# Nanobody replacements against ribosomal protein L29

The nanobody covers a helix, loop and second helix of 50S ribosomal protein L29 from Methanobacterium, a surface that mixes hydrophobic, polar and charged side chains. All structures and binding outcomes here come from a prediction model, not from measurement.

Target sequence: MQGMPKCSDLEKEIDNLENEIKHIQNELFTSRGVSIGNAENSEIMGKINSLRTEIKFKNSERAHCRP

Starting nanobody: QVQLVESGGGLVQAGGSLRLSCAVSGRISSIVWAGWFRQAPGKEREFVATIYGDDGEILYADSVKGRFTISRDTAKNMVFLQMNSLKIEDTALYYCAVLASYRTSSSGTRVLAAYWGQGTQVTVSS

The predicted pose of the binder on its target:
Amino acid sequence: MQGMPKCSDLEKEIDNLENEIKHIQNELFTSRGVSIGNAENSEIMGKINSLRTEIKFKNSERAHCRP
Amino acid sequence: QVQLVESGGGLVQAGGSLRLSCAVSGRISSIVWAGWFRQAPGKEREFVATIYGDDGEILYADSVKGRFTISRDTAKNMVFLQMNSLKIEDTALYYCAVLASYRTSSSGTRVLAAYWGQGTQVTVSS
């Protein structure tokens, strides 16, 4: 561990996070129109932004991961 | 009254390139994502690429990474997909799609709505 994630694990984690985003995108793209109040819209967008931030962080770790 | 019109599809040899265009017209407030999906005969529609409306960040399907490039011209409300190194398995009907966010003037409530084009055929031959 101690410190450095394995590159293959990191890539799998990134894939999983991207799949979560793709799932949300699929749900929203297949809707006919969703009336979302500010609270619900903020929650959905907040989730998307959190996933995007985590992916960016994990991508930056790829430069230092262990083979 | 949002309308998406794809163009640029056609028949191309494996290894070749095509550039798809999507013109987005009508009453559009704020685009959350714009993107491309595709559907091959007998298969479910699959994600290809999206570009975020806020900062232009891009997400690709694994099968197209390194070969396809999504881009946009926000002034003209256009989205593009540059497809290089085409393979036979890229043969599909390609759809442009947009997820938009609108605020109602009366309550300030945001509405998310998806809009789809009718698709443009890409056929890759050996």

Numbering runs sequentially along each chain, without an antibody scheme. Initially, the binder's W33, F37, A97, L99, A114 and W116 surround target F29, while its CDR2 loop reaches from target E18 to K56. Each variant is built from, and compared with, the best design so far.

## T to S at position 50, L to I at position 112

What do these conservative replacements in CDR2 and CDR3 do? The ranking is essentially unchanged, and neither is kept. S50 only grazes target Q25, where T50 makes a hydrogen bond, and binder V32 leaves target M45. I112 sits closer to target I36 than leucine does, so the changes may offset each other.

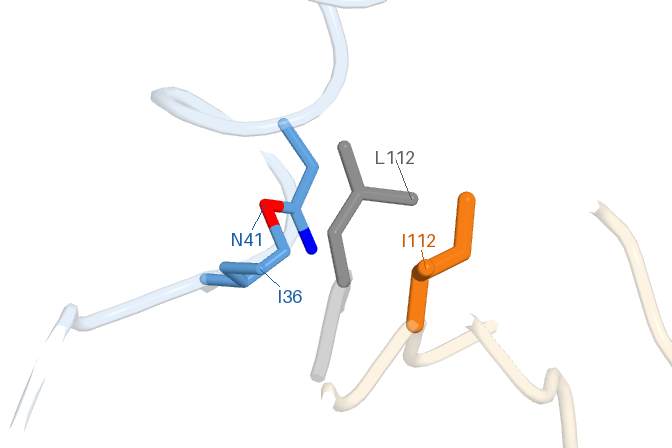
L to I at position 112 near target I36 and N41, old binder overlaid on the new pose, with the old side chain gray, the new orange and target residues blue. The close-ups each come from a single predicted structure, whose polar contacts are dashed; a bond that most other predictions lack is treated as absent in the text.

## L to Y at position 59

How does an aromatic ring fare here in CDR2? It ranks worse. L59 rests against target E18, I21 and K22, whereas the tyrosine variant has no reliable pose. The ring may be too bulky.

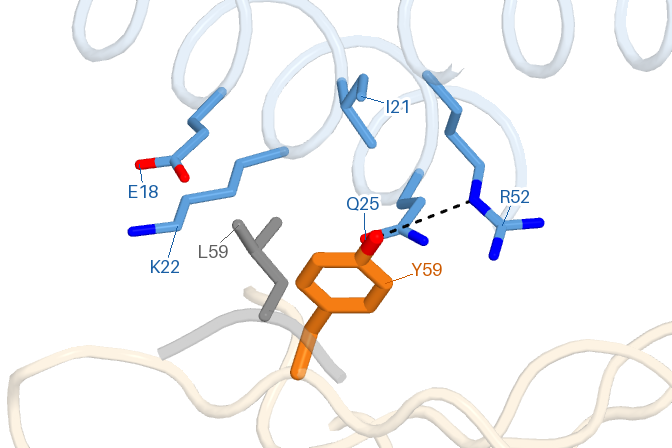
L to Y at position 59, with target E18, I21, K22, Q25 and R52.

## L to I at position 59, R to S at position 110

What about leucine's isomer, plus a smaller residue in CDR3? The pair is computed to be unfavorable. The original L59 lies on the target's first helix and R110 skims target G37, N38 and N41. The variant cannot be placed confidently, and neither replacement can be singled out.

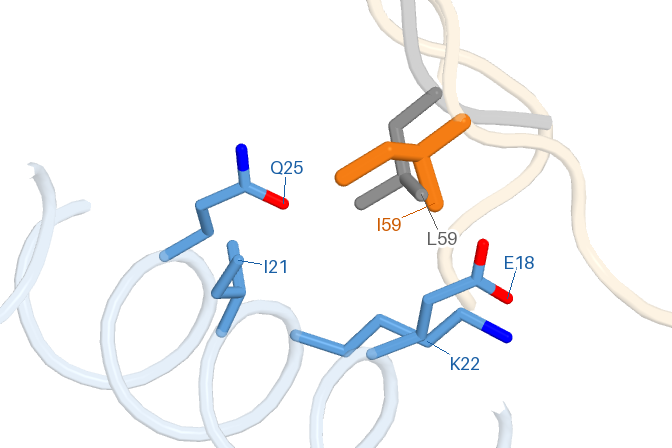
L to I at position 59, with target E18, I21, K22 and Q25.

## D to N at position 55

Can an amide stand in for this CDR2 acid? The result is a predicted loss. D55 forms salt bridges with target R52 and K56. Asparagine has a similar shape but no charge, which may explain why the pose becomes uncertain.

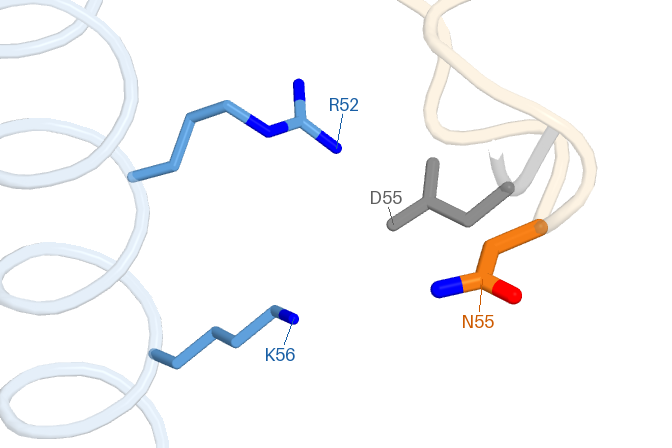
D to N at position 55, with target R52 and K56.

## L to G at position 59

What if this side chain is removed? The variant ranks worse, without a dependable pose. Glycine offers nothing to replace leucine's contact with target I21 and may also loosen the backbone.

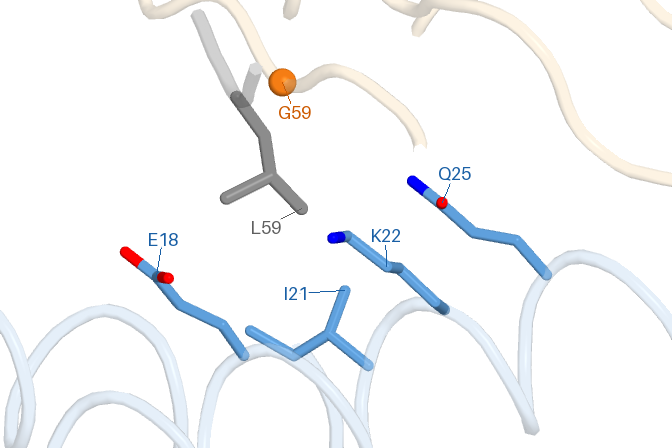
L to G at position 59, with target E18, I21, K22 and Q25.

## L to V at position 59

How does a shorter hydrophobic residue do? Valine is computed to be unfavorable. Its placement is unresolved, but it branches nearer the backbone and may fall short of target E18, I21 and K22.

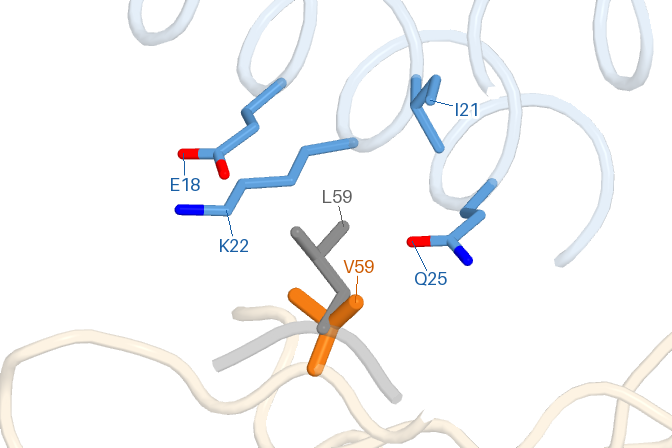
L to V at position 59, with target E18, I21, K22 and Q25.

## L to N at position 59

And a polar residue of roughly leucine's shape? This is a predicted loss, with no trustworthy pose. An amide is probably a poor partner for target I21 and the carbon chains of E18 and K22.

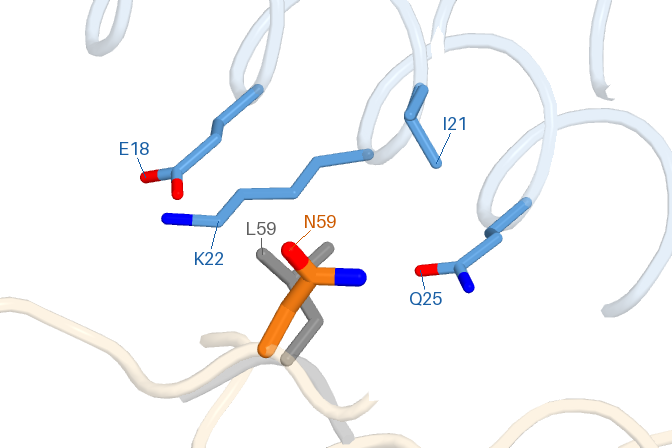
L to N at position 59, overlaid on the earlier pose, with target E18, I21, K22 and Q25.

## R to E at position 110

What does reversing this CDR3 charge do? It ranks better and becomes the best design so far. Like arginine, glutamate only brushes target N38 and N41, and binder K65 now approaches the similarly charged target K22. These contacts do not explain the predicted gain.

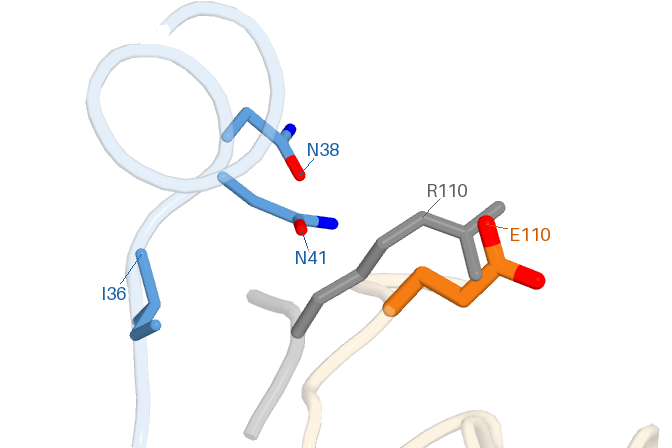
R to E at position 110, with target I36, N38 and N41.

## W to N at position 33, A to H at position 113

How do a smaller CDR1 residue and a larger CDR3 residue combine? They are computed to be unfavorable, and the pose is uncertain. W33 covers target Q25, L28, F29 and I48, while A113 hardly reaches target G33. Asparagine may be too polar for that largely hydrophobic patch, though histidine could also be responsible.

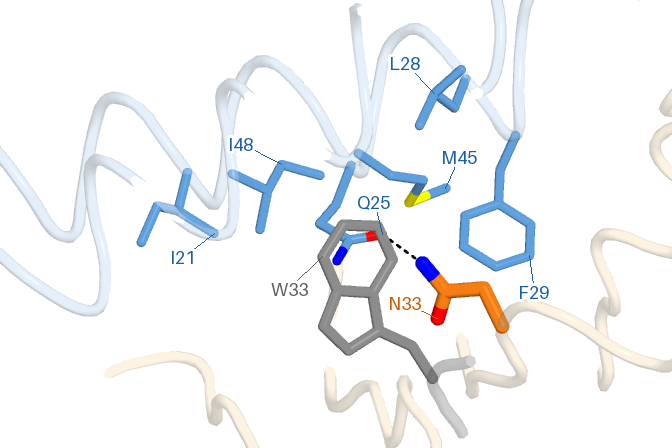
W to N at position 33, with target Q25, L28, F29 and I48 among those drawn.

## D to M at position 54

What happens with methionine here in CDR2? The predicted loss is large, and no convincing pose emerges. D54 pairs with target R52, and a neutral side chain cannot make that salt bridge, a likely cause.

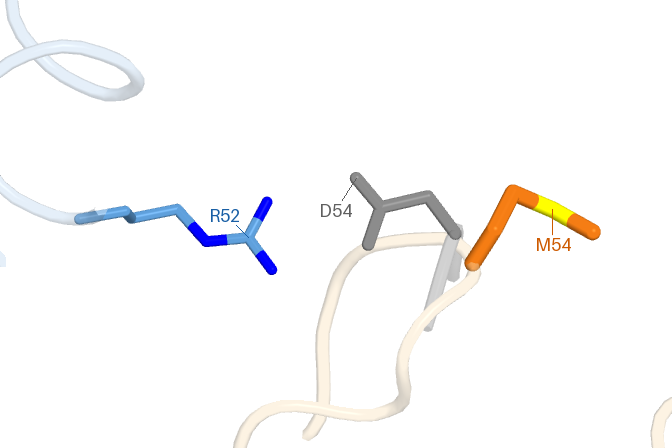
D to M at position 54, overlaid on the earlier pose, with target R52.

## W to I at position 33

How does a compact aliphatic residue compare with tryptophan? It ranks far better and is carried forward. I33 keeps target F29 and meets M45, giving up Q25, L28 and I48. Binder Y52 gains a hydrogen bond to target Q25 and packing against I48. Isoleucine plausibly preserves hydrophobic contact while leaving room for the tyrosine.

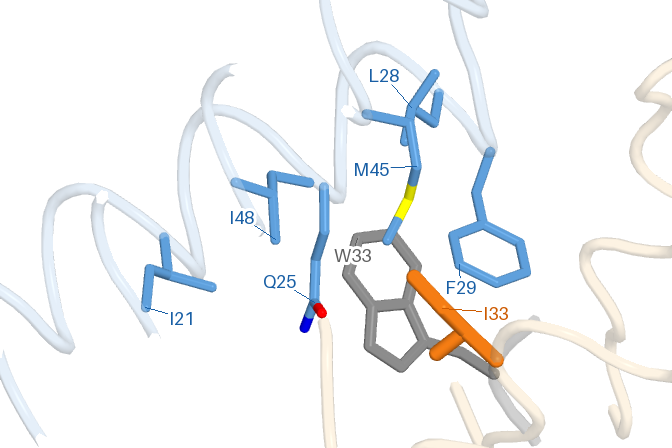
W to I at position 33, with target I21, Q25, L28, F29, M45 and I48.

## Y to E at position 52, A to W at position 97

What follows from an acid in CDR2 and a large ring in CDR3? The pair is computed to be strongly unfavorable, with no credible pose. Glutamate removes the ring that lies against target I48 and R52, and tryptophan may crowd target F29 where A97 fits. Either could be the cause.

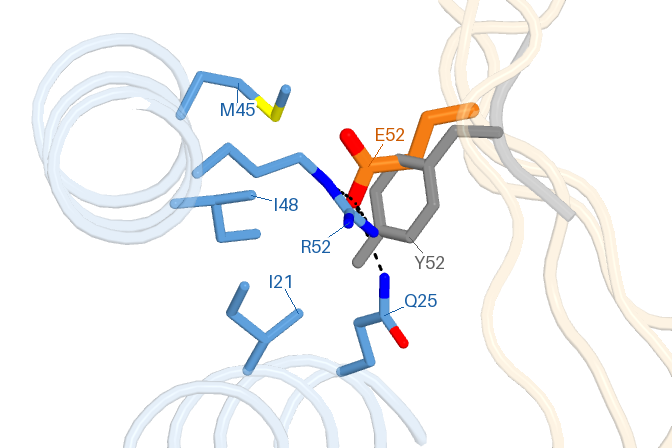
Y to E at position 52, with target I21, Q25, M45, I48 and R52.

## L to T at position 59

Does threonine suit this position? It ranks far worse. Leucine's packing on target E18 and I21 gives way to a glancing contact with K22. Binder Y60 loses its backbone hydrogen bond to target K22, D62 its salt bridge to that lysine, and T50 its packing on target Q25. Leucine thus appears to steady its neighbors.

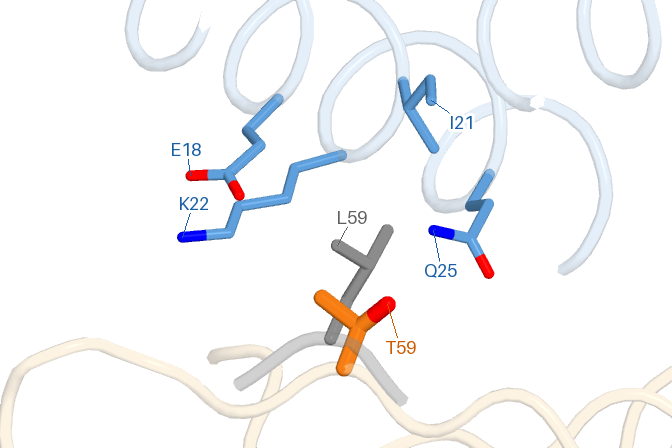
L to T at position 59, with target E18, I21, K22 and Q25.

## A to E at position 113, A to K at position 114

What do opposite charges side by side in CDR3 do? They bring a predicted gain, and both are kept. A113 scarcely reaches target I36, whereas E113 rests on V34 and S35. K114 retains alanine's contact with target F29, adds packing and a backbone-to-backbone hydrogen bond with V34, and hydrogen-bonds to S31 and the backbones of L28, S31 and G33. Binder L59 also regains target K22.

Lysine's long chain and amine suit exposed backbone carbonyls, but the credit cannot be divided between the replacements.

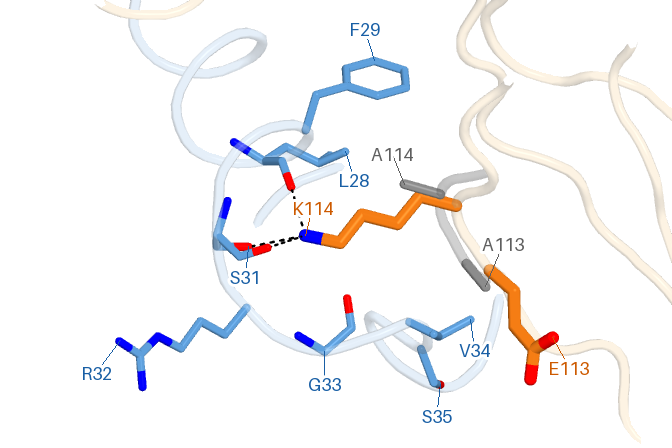
A to E at position 113 and A to K at position 114, with target L28, F29 and S31 through V34 and S35.

## I to P at position 33

How does proline fare in CDR1? It produces a large predicted loss and an indeterminate pose. I33 contacts target F29 and M45, and proline may lack that reach or distort the backbone.

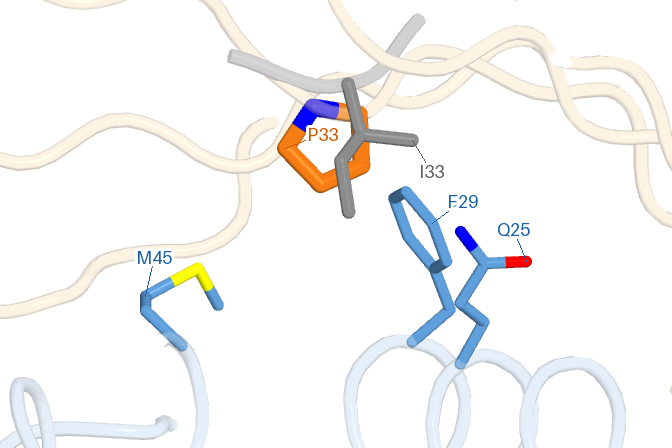
I to P at position 33, with target Q25, F29 and M45.

## D to A at position 55, E to R at position 57

What if CDR2 becomes more positive? The variant ranks far worse and has no reliable placement. Both original acids pair with target R52, and D55 also with K56. Lost attraction and added repulsion could each contribute.

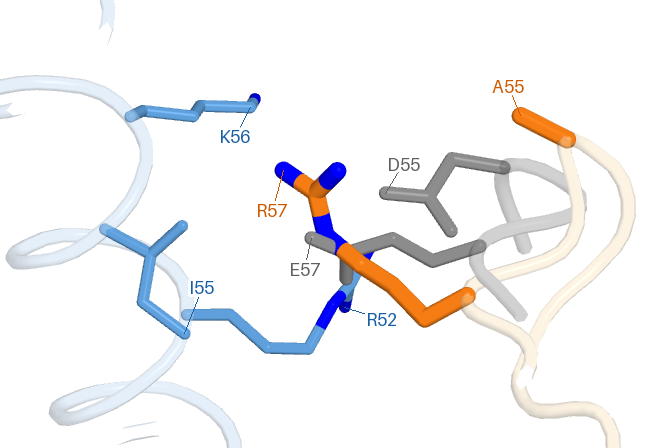
D to A at position 55 and E to R at position 57, with target R52, I55 and K56.

## Y to N at position 52, L to R at position 59

How do these polar replacements in CDR2 perform? They are computed to be highly unfavorable. The binder changes pose: N52 grazes target K22 instead of engaging Q25, I48 and R52, and R59 meets target N26 instead of E18, I21 and K22. Losing both packing residues probably dislodges the loop.

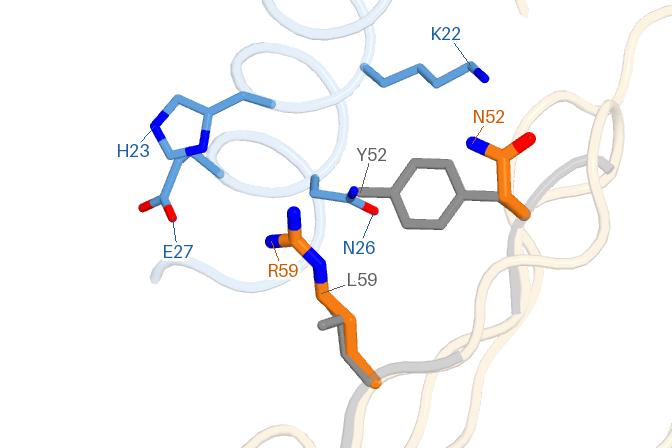
Y to N at position 52 and L to R at position 59, old binder overlaid on the new pose, with target K22, H23, N26 and E27.

## T to I at position 50

What if a hydrophobic branch replaces threonine's hydroxyl? The outcome is a large predicted loss. I50 still touches target Q25 but loses the hydrogen bond. Binder L59, L99 and E113 lose target E18, F29 and S35 respectively, despite new contacts with M45 and N41. Since the serine variant holds its rank without that bond, added bulk or lost polarity may matter more.

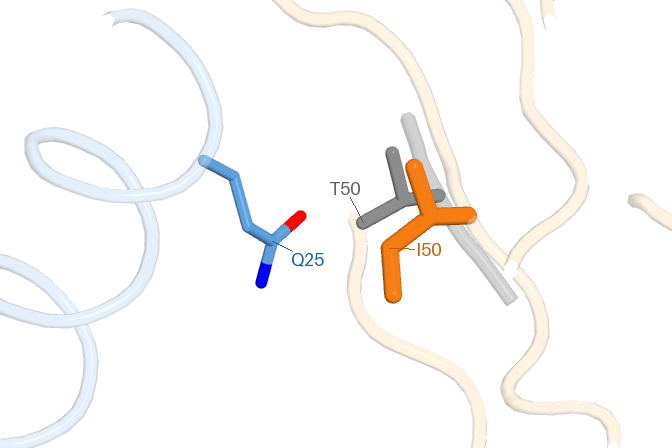
T to I at position 50, with target Q25.

## The final design

The overall best carries W to I at position 33, R to E at position 110, A to E at position 113 and A to K at position 114. It ranks far better than the start, with a moderately confident predicted interface.

Final nanobody: QVQLVESGGGLVQAGGSLRLSCAVSGRISSIVIAGWFRQAPGKEREFVATIYGDDGEILYADSVKGRFTISRDTAKNMVFLQMNSLKIEDTALYYCAVLASYRTSSSGTEVLEKYWGQGTQVTVSS

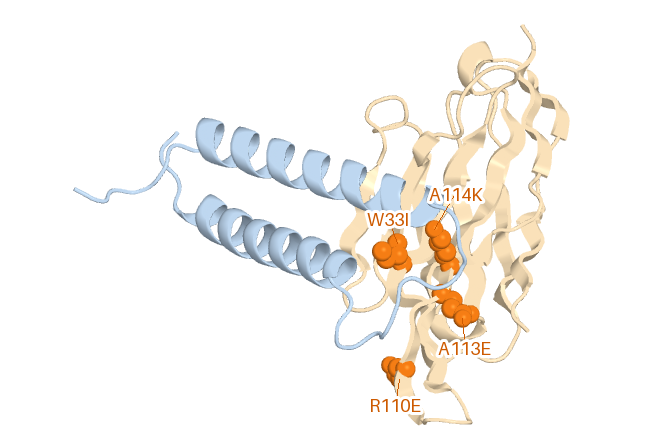
The final complex, target pale blue and binder pale orange, with side chains that differ from the start as orange spheres.

## What this target wants

The predictions favor hydrophobic cover for target F29, supplied by binder I33, F37, A97, L99 and W116. At position 33, isoleucine outranks both tryptophan and proline. Along the helices, they favor binder L59 against target E18, I21 and K22, a small polar residue at position 50 beside target Q25, and Y52 between target Q25 and I48.

Binder acids at positions 54, 55 and 57 complement target R52 and K56. The target's loop is best served in these models by E113 and K114 together, and E110 is preferred to arginine for unclear reasons.

The predictions argue against neutralizing the CDR2 acids, replacing L59, or placing isoleucine at position 50 or proline at position 33. Replacing Y52 also looks risky, although it is only tested alongside other replacements.